Student: The site on this GreA/GreB C-terminal domain-containing protein from Flavobacteriaceae mixes aromatic rings and prolines with charged and polar groups. How does a 64-residue minibinder cover the greasy parts without burying polar atoms that have no partner?

The target is: MKYGKIIIDKKELETLKHLFSNSHNKNDKTYRLSFEKLIDELKEAKVLDSAKIPEDIVRFNSIVTIKTAFDKERTYQIVTPEKSDVANNKISVLAPMGLALFGYAQNDKINWQFPTGISTIEIISVKN

The starting binder is: MSELEERLIKEIIDAGALGPEELRKVVKRVAKGNKKLTNEIVSAVKNGDSKLFLRLVKKAARLH

The two are predicted to dock like this:
């Protein structure tokens, strides 16, 4: 973890809190595992004003290229739920992948808990 | 585990990471449109039942 903690824009944190309180996926274990991990990381997150956020941090509207344990690169744009469009590689921040990536930096490696096992996600690039 | 089974597992895991709509869409394709098998696999993923998930994917692989 490049910065030792996830880094989050102060205004985007308030948006995330609003989205969490309106979420209907609380009984989905895939969602809960990623959600609970992000909530724990938020306890120690570095919260900054927008002008101070490093350019390599995953945020809303970030275009993120990842590599999974299955050796395939995937590129997604992280969006709010209403803008989700998986056919055009726009994934909701509330999707398990979105929750796993938010606030991490380019070149970070994330252990992502899927119900069938643990997978490692490497962030190859972040475009903001 | 066969190469086919590994590919199907990878597709389902990737789809699950993108959300419930993509998960169901990919699982339906893996199950060759079988509604009962589709519902069983989706439920096993949502419940985190790894043994049942793997058994159901092996069953789906026989359709290919």
């Amino acid at each position: 973890m490049k910065y030792g903690k996830i880094i989050i824009d102060k205004k985007e944190l308030e948006t995330l809190k609003h989205l969490f309180s309106n979420s209907h996926n609380k009984n989905d274990k895939t969602y809960r595992l990623s959600f609970e991990k992000l909530i724990d990381e938020l306890k120690e997150a570095k919260v900054l004003d927008s002008a101070k956020i490093p350019e390599d941090i995953v945020r809303f509207n970030s275009i993120v290229t990842i590599k999974t344990a299955f050796d395939k690169e995937r590129t997604y744009q992280i969006v709010t739920p209403e803008k989700s469009d998986v056919a055009n590689n726009k994934i909701s921040v509330l999707a398990p992948m979105g929750l796993a990536l938010f606030g991490y930096a380019q070149n970070d490696k994330i252990n992502w808990q899927f119900p069938t096992g643990i997978s490692t996600i490497e962030i190859i690039s972040v475009k903001n | 585990m066969s190469e086919l089974e590994e590919r199907l597992i990878k597709e389902i895991i990737d789809a699950g990471a993108l959300g419930p709509e993509e998960l169901r869409k990919v699982v339906k394709r893996v199950a060759k449109g079988n509604k009962k098998l589709t519902n069983e696999i989706v439920s096993a993923v949502k419940n985190g039942d790894s043994k049942l998930f793997l058994r159901l994917v092996k069953k789906a692989a026989r359709l290919h």

Tutor: We can weigh that replacement by replacement. Every structure and binding outcome here is a computer prediction from a model's assessment of the interface, not a measurement. Each trial is compared with the template, meaning the best design so far.

Student: The first trial is I13K+E22S. Binder I13, in helix 1, rests against target F70 and F114, and binder E22, in helix 2, against target V86. Could the pair cost the binder some grip?

Tutor: No, the predicted grip stays as before, and the template is unchanged. K13 only grazes target T116 and S119, and S22 grazes target V86. New contacts may compensate: binder K10 forms a salt bridge with target D71, and binder K46 meets target D28.

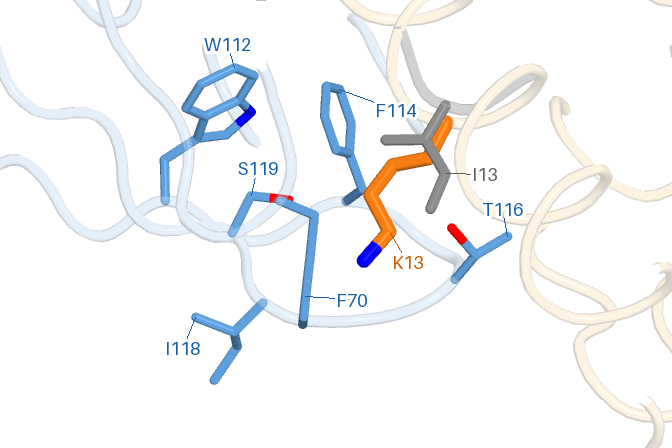
I13K is shown with target F70, F114, T116 and S119, with the old side chain gray, the new one orange and target residues blue. In every panel, a dashed line is a polar contact in that particular model; the discussion ignores those that don't recur across predictions.

Student: Binder F53, in helix 4, lies against target T116. If the F53Y variant were made, would it lose grip?

Tutor: No, its modelled grip stays the same. Tyrosine keeps that contact, and its hydroxyl seems to add nothing.

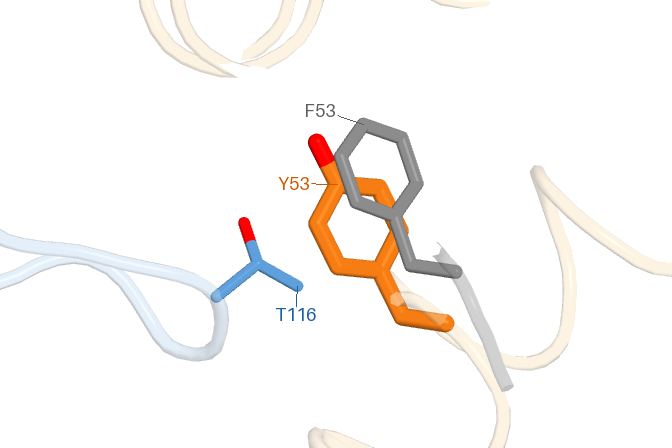
F53Y is shown beside target T116.

Student: With F53L, which removes the ring touching target T116, does the binder attach better?

Tutor: No, it is predicted to attach about as before. Leucine hardly reaches the threonine, suggesting that this template depends little on the contact.

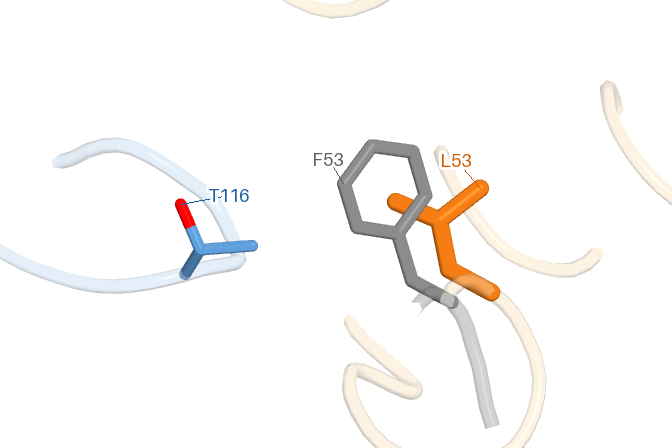
F53L is shown beside target T116.

Student: Tell me plainly whether F53D, at that same contact with target T116, helps or harms binding.

Tutor: It harms predicted binding. The model finds no reliable placement for the binder, so there are no contacts to interpret. Possibly a short carboxylate is costly to pull out of water here.

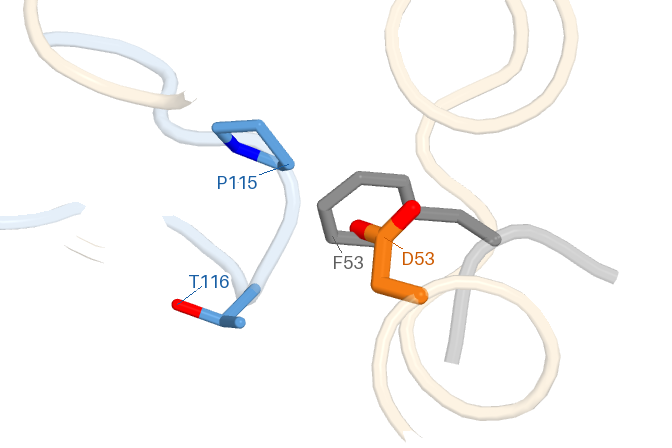
F53D is shown with target P115 and T116.

Student: Predict the consequence for target engagement of F53K, trading the ring on target T116 for a positive charge.

Tutor: Probably no change in computed engagement, so F53 stays. Lysine just brushes the threonine. Unlike aspartate, it may be long enough to keep its charge in water.

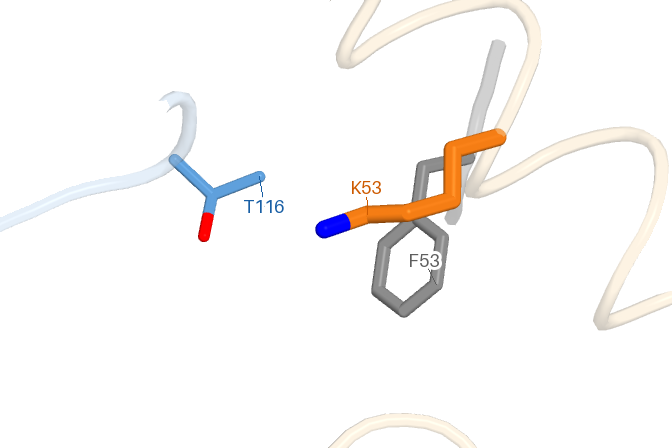
F53K is shown beside target T116.

Student: In helix 3, binder V45 lightly touches target T30 and P115, and binder K46 shares a backbone hydrogen bond with target K29. Does V45F+K46D reduce binding?

Tutor: No, predicted binding holds, though neither replacement is kept. F45 settles against target F114 and P115, and binder I13 gains target W112. But D46 sits near the like charge of target D28, binder S50 loses its hydrogen bond to target P115, and binder F53 leaves target T116. Gains and losses plausibly cancel.

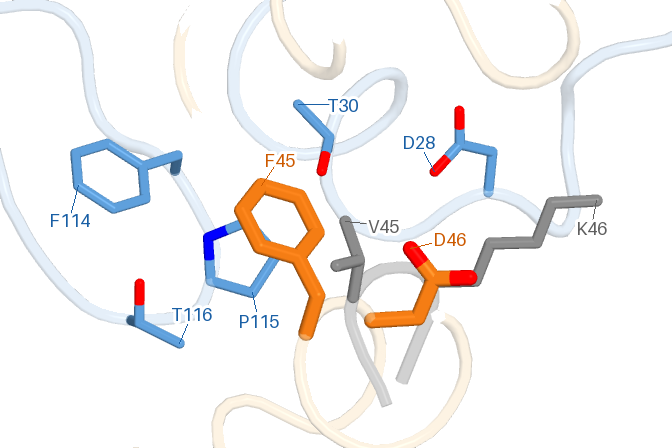
V45F+K46D is shown with target D28, T30, F114 and P115.

Student: Binder G16, in helix 1, scarcely meets target P96. Could G16Q cost some grip?

Tutor: No, the predicted grip tightens greatly, and this becomes the template. Glutamine lies against target T30 and P115, and hydrogen-bonds to target T30 and the backbone of target Q113. Filling space that glycine leaves empty while pairing polar groups likely outweighs the loss of binder S50's bond to target P115.

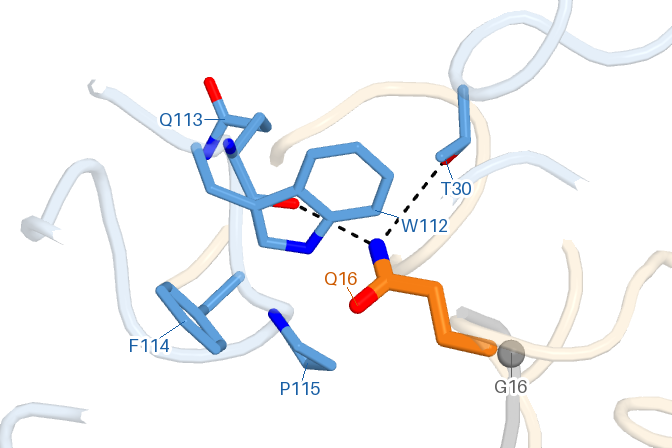
G16Q is shown with target T30, Q113 and P115.

Student: Next door, binder A17 touches target M97, and their backbones share a hydrogen bond. Would an A17V variant lose grip?

Tutor: Yes, its grip is expected to loosen. Valine keeps both interactions, so the contacts don't explain the loss. Its branched side chain may suit the helix less well than alanine.

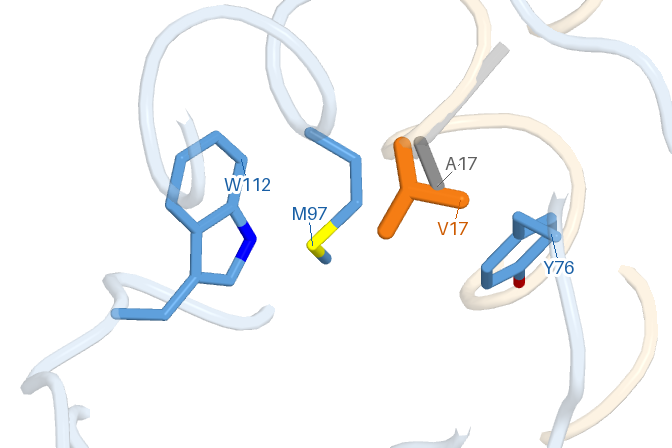
A17V is shown with target Y76, M97 and W112.

Student: Binder N47, in helix 3, makes a backbone hydrogen bond to target K29. After N47T, does the binder attach better?

Tutor: No, about as before in the model, so N47 remains. Threonine has no lasting contact with the target, which suggests that bond is dispensable.

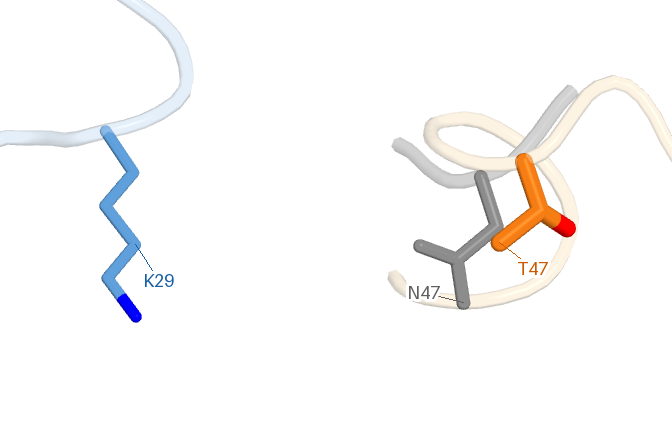
N47T is shown beside target K29.

Student: In the template carrying Q16, binder F53 covers both target P115 and T116. Does F53L help or harm here?

Tutor: It harms predicted binding severely. Leucine retains only target P115, and binder Q16 loses its bond to target Q113, although binder L18 gains target Y76. The ring may now support the arrangement that Q16 needs. A replacement tolerated in one template can be costly in another.

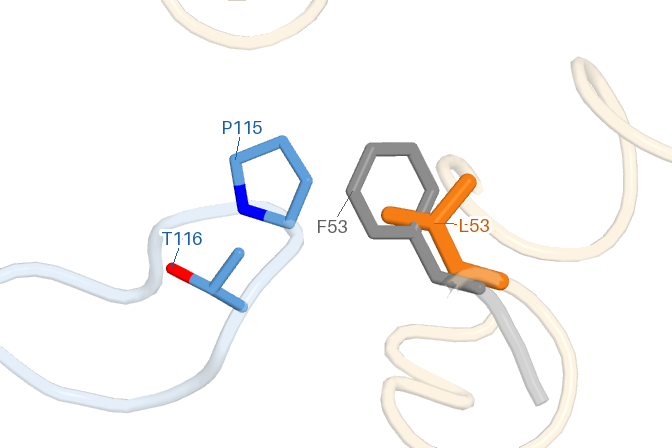
F53L is shown with target P115 and T116.

Student: Binder I13 now nestles among target F70, F114 and P115. Predict the consequence of I13L.

Tutor: Probably much weaker engagement, according to the model. Leucine touches the same residues, so the contacts offer no explanation. Isoleucine's particular branching may fit this patch more closely.

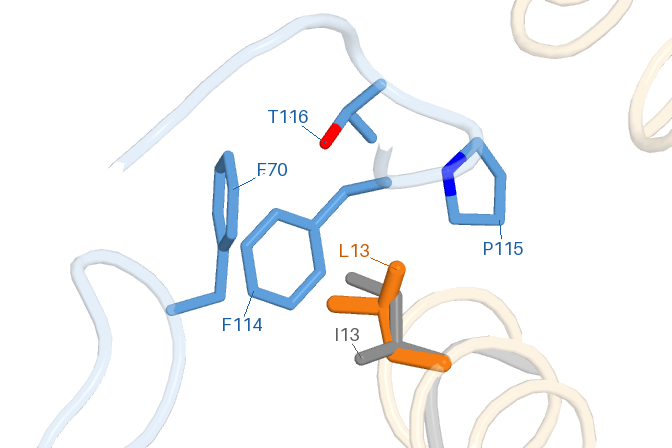
I13L is shown with target F70, F114 and P115.

Student: Back at the ring on target P115 and T116, does F53Y reduce binding in this template?

Tutor: Yes, it reduces predicted binding. Both contacts persist, and binder K10 even gains a hydrogen bond to the backbone of target F70, so the cause is unclear. Perhaps this arrangement leaves little room for a hydroxyl.

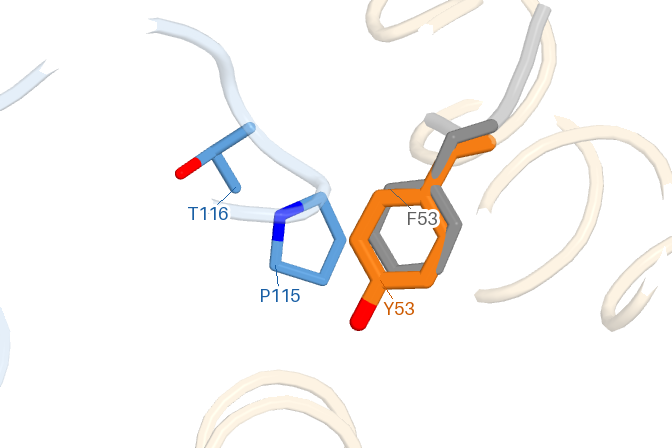
F53Y is shown with target P115 and T116.

Student: Binder L18, in helix 1, leans on target V86 and I91, and binder V45 on target P115. Could L18K+V45M cost some grip?

Tutor: Yes, the computed grip loosens. Both positions keep those partners, K18 adds hydrogen bonds to target N89 and the backbone of target V86, and binder D14 bonds to target Y76. However, binder Q16 slips off target P115. Partly burying lysine's charge could be costly, as could enlarging position 45, but this trial cannot separate them.

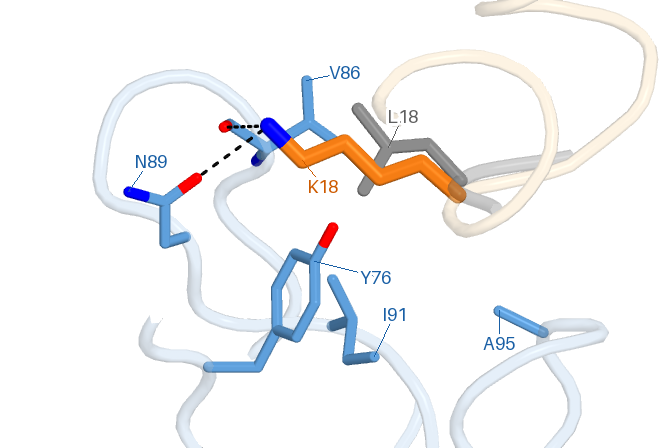
L18K is shown with target Y76, V86, N89 and I91.

Student: If V45L alone replaced the valine on target P115, would the binder lose grip?

Tutor: Yes, its predicted grip would loosen sharply. No trustworthy bound structure emerges, so any reason is tentative. This template may need compact valine, even though the starting design tolerates phenylalanine there alongside K46D.

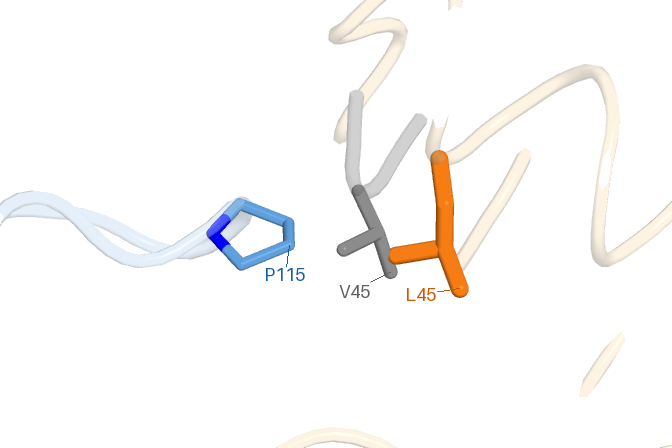
V45L is shown beside target P115.

Student: L18W enlarges the side chain on target V86 and I91. Does the binder attach better afterwards?

Tutor: Yes, it attaches better in the prediction, and W18 joins Q16 in the template. Tryptophan keeps both partners and spreads onto target Y76, D85, N89 and K90. Its broad ring likely covers surface that leucine leaves open, without bringing a charge.

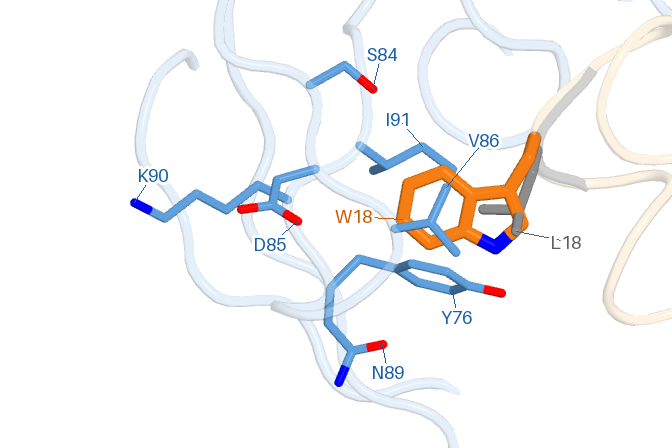
L18W is shown with target Y76, D85, V86, N89, K90 and I91.

Student: Binder K10, in helix 1, lies against target D71 in a salt bridge. Tell me plainly whether K10R helps or harms.

Tutor: Neither, really, in the model, so K10 stays. Arginine rests on target F70 instead, apparently exchanging the salt bridge for packing of similar worth.

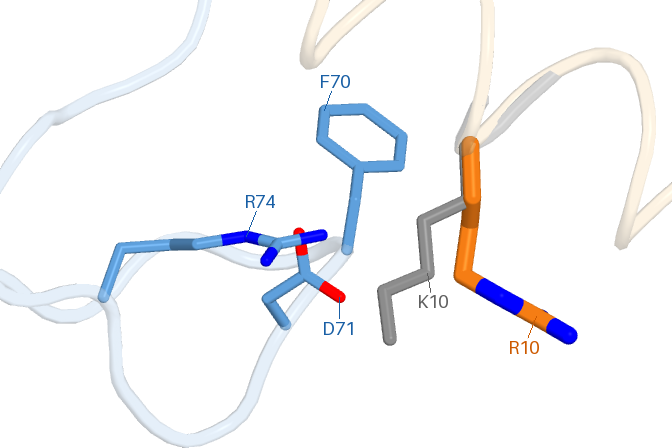
K10R is shown with target F70, D71 and R74.

Student: Binder Q16 touches target T30, W112 and P115, with hydrogen bonds to target T30 and Q113. Binder P20, in helix 2, has no steady partner. Does Q16R+P20E reduce binding?

Tutor: No, it increases predicted binding, and both replacements are kept. R16 gives up target W112 and Q113, but keeps the bond to target T30 and the contact with target P115, and adds a salt bridge to target D28. E20 only skims target N25 and N27, while the backbones of binder V45 and K46 gain hydrogen bonds to target T30. The salt bridge is a plausible contributor, but neither replacement is tried alone.

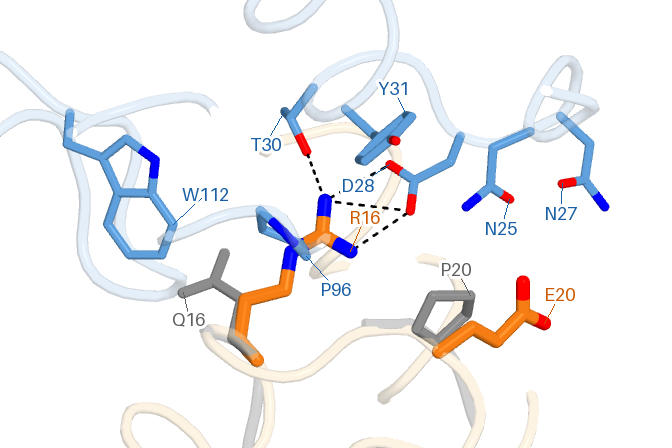
Q16R+P20E is shown with target N25, N27, D28 and T30.

Student: Which design comes out best overall?

Tutor: That last one, which carries G16R+L18W+P20E relative to the start. It is predicted to bind far better than the starting design, with a confidently modelled interface.

Its sequence is: MSELEERLIKEIIDARAWGEEELRKVVKRVAKGNKKLTNEIVSAVKNGDSKLFLRLVKKAARLH

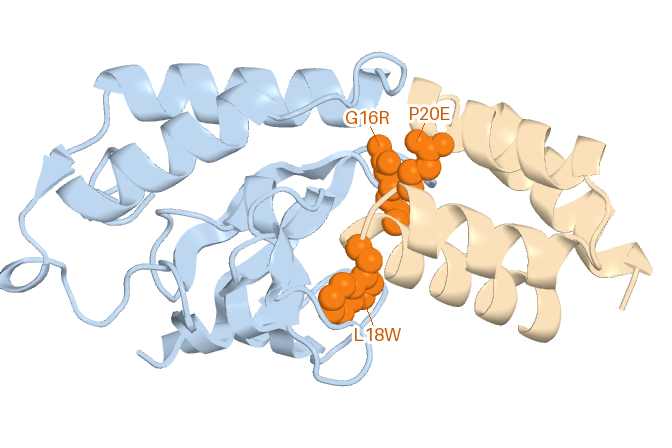
The whole final complex is shown with the target pale blue, the binder pale orange and the side chains of G16R+L18W+P20E as orange spheres.

Student: So what does this target want from a binder?

Tutor: The predictions favor an interface carried largely by helix 1. They prefer isoleucine at binder position 13 against target F70, F114 and P115, small alanine at 17 against target M97, and broad tryptophan at 18 over target Y76, V86 and I91. Position 16 does well with a long hydrogen-bond donor reaching target T30: glutamine, or arginine together with E20. Binder K10 and D14 add salt bridges to target D71 and R74, though the first appears exchangeable.

Around target P115 and T116, the predictions favor keeping binder V45 and F53. They argue against valine at 17 and aspartate at 53 and, once position 16 is filled, against leucine at 13, 45 or 53 and tyrosine at 53. At these positions, even a conservative replacement can weaken predicted binding.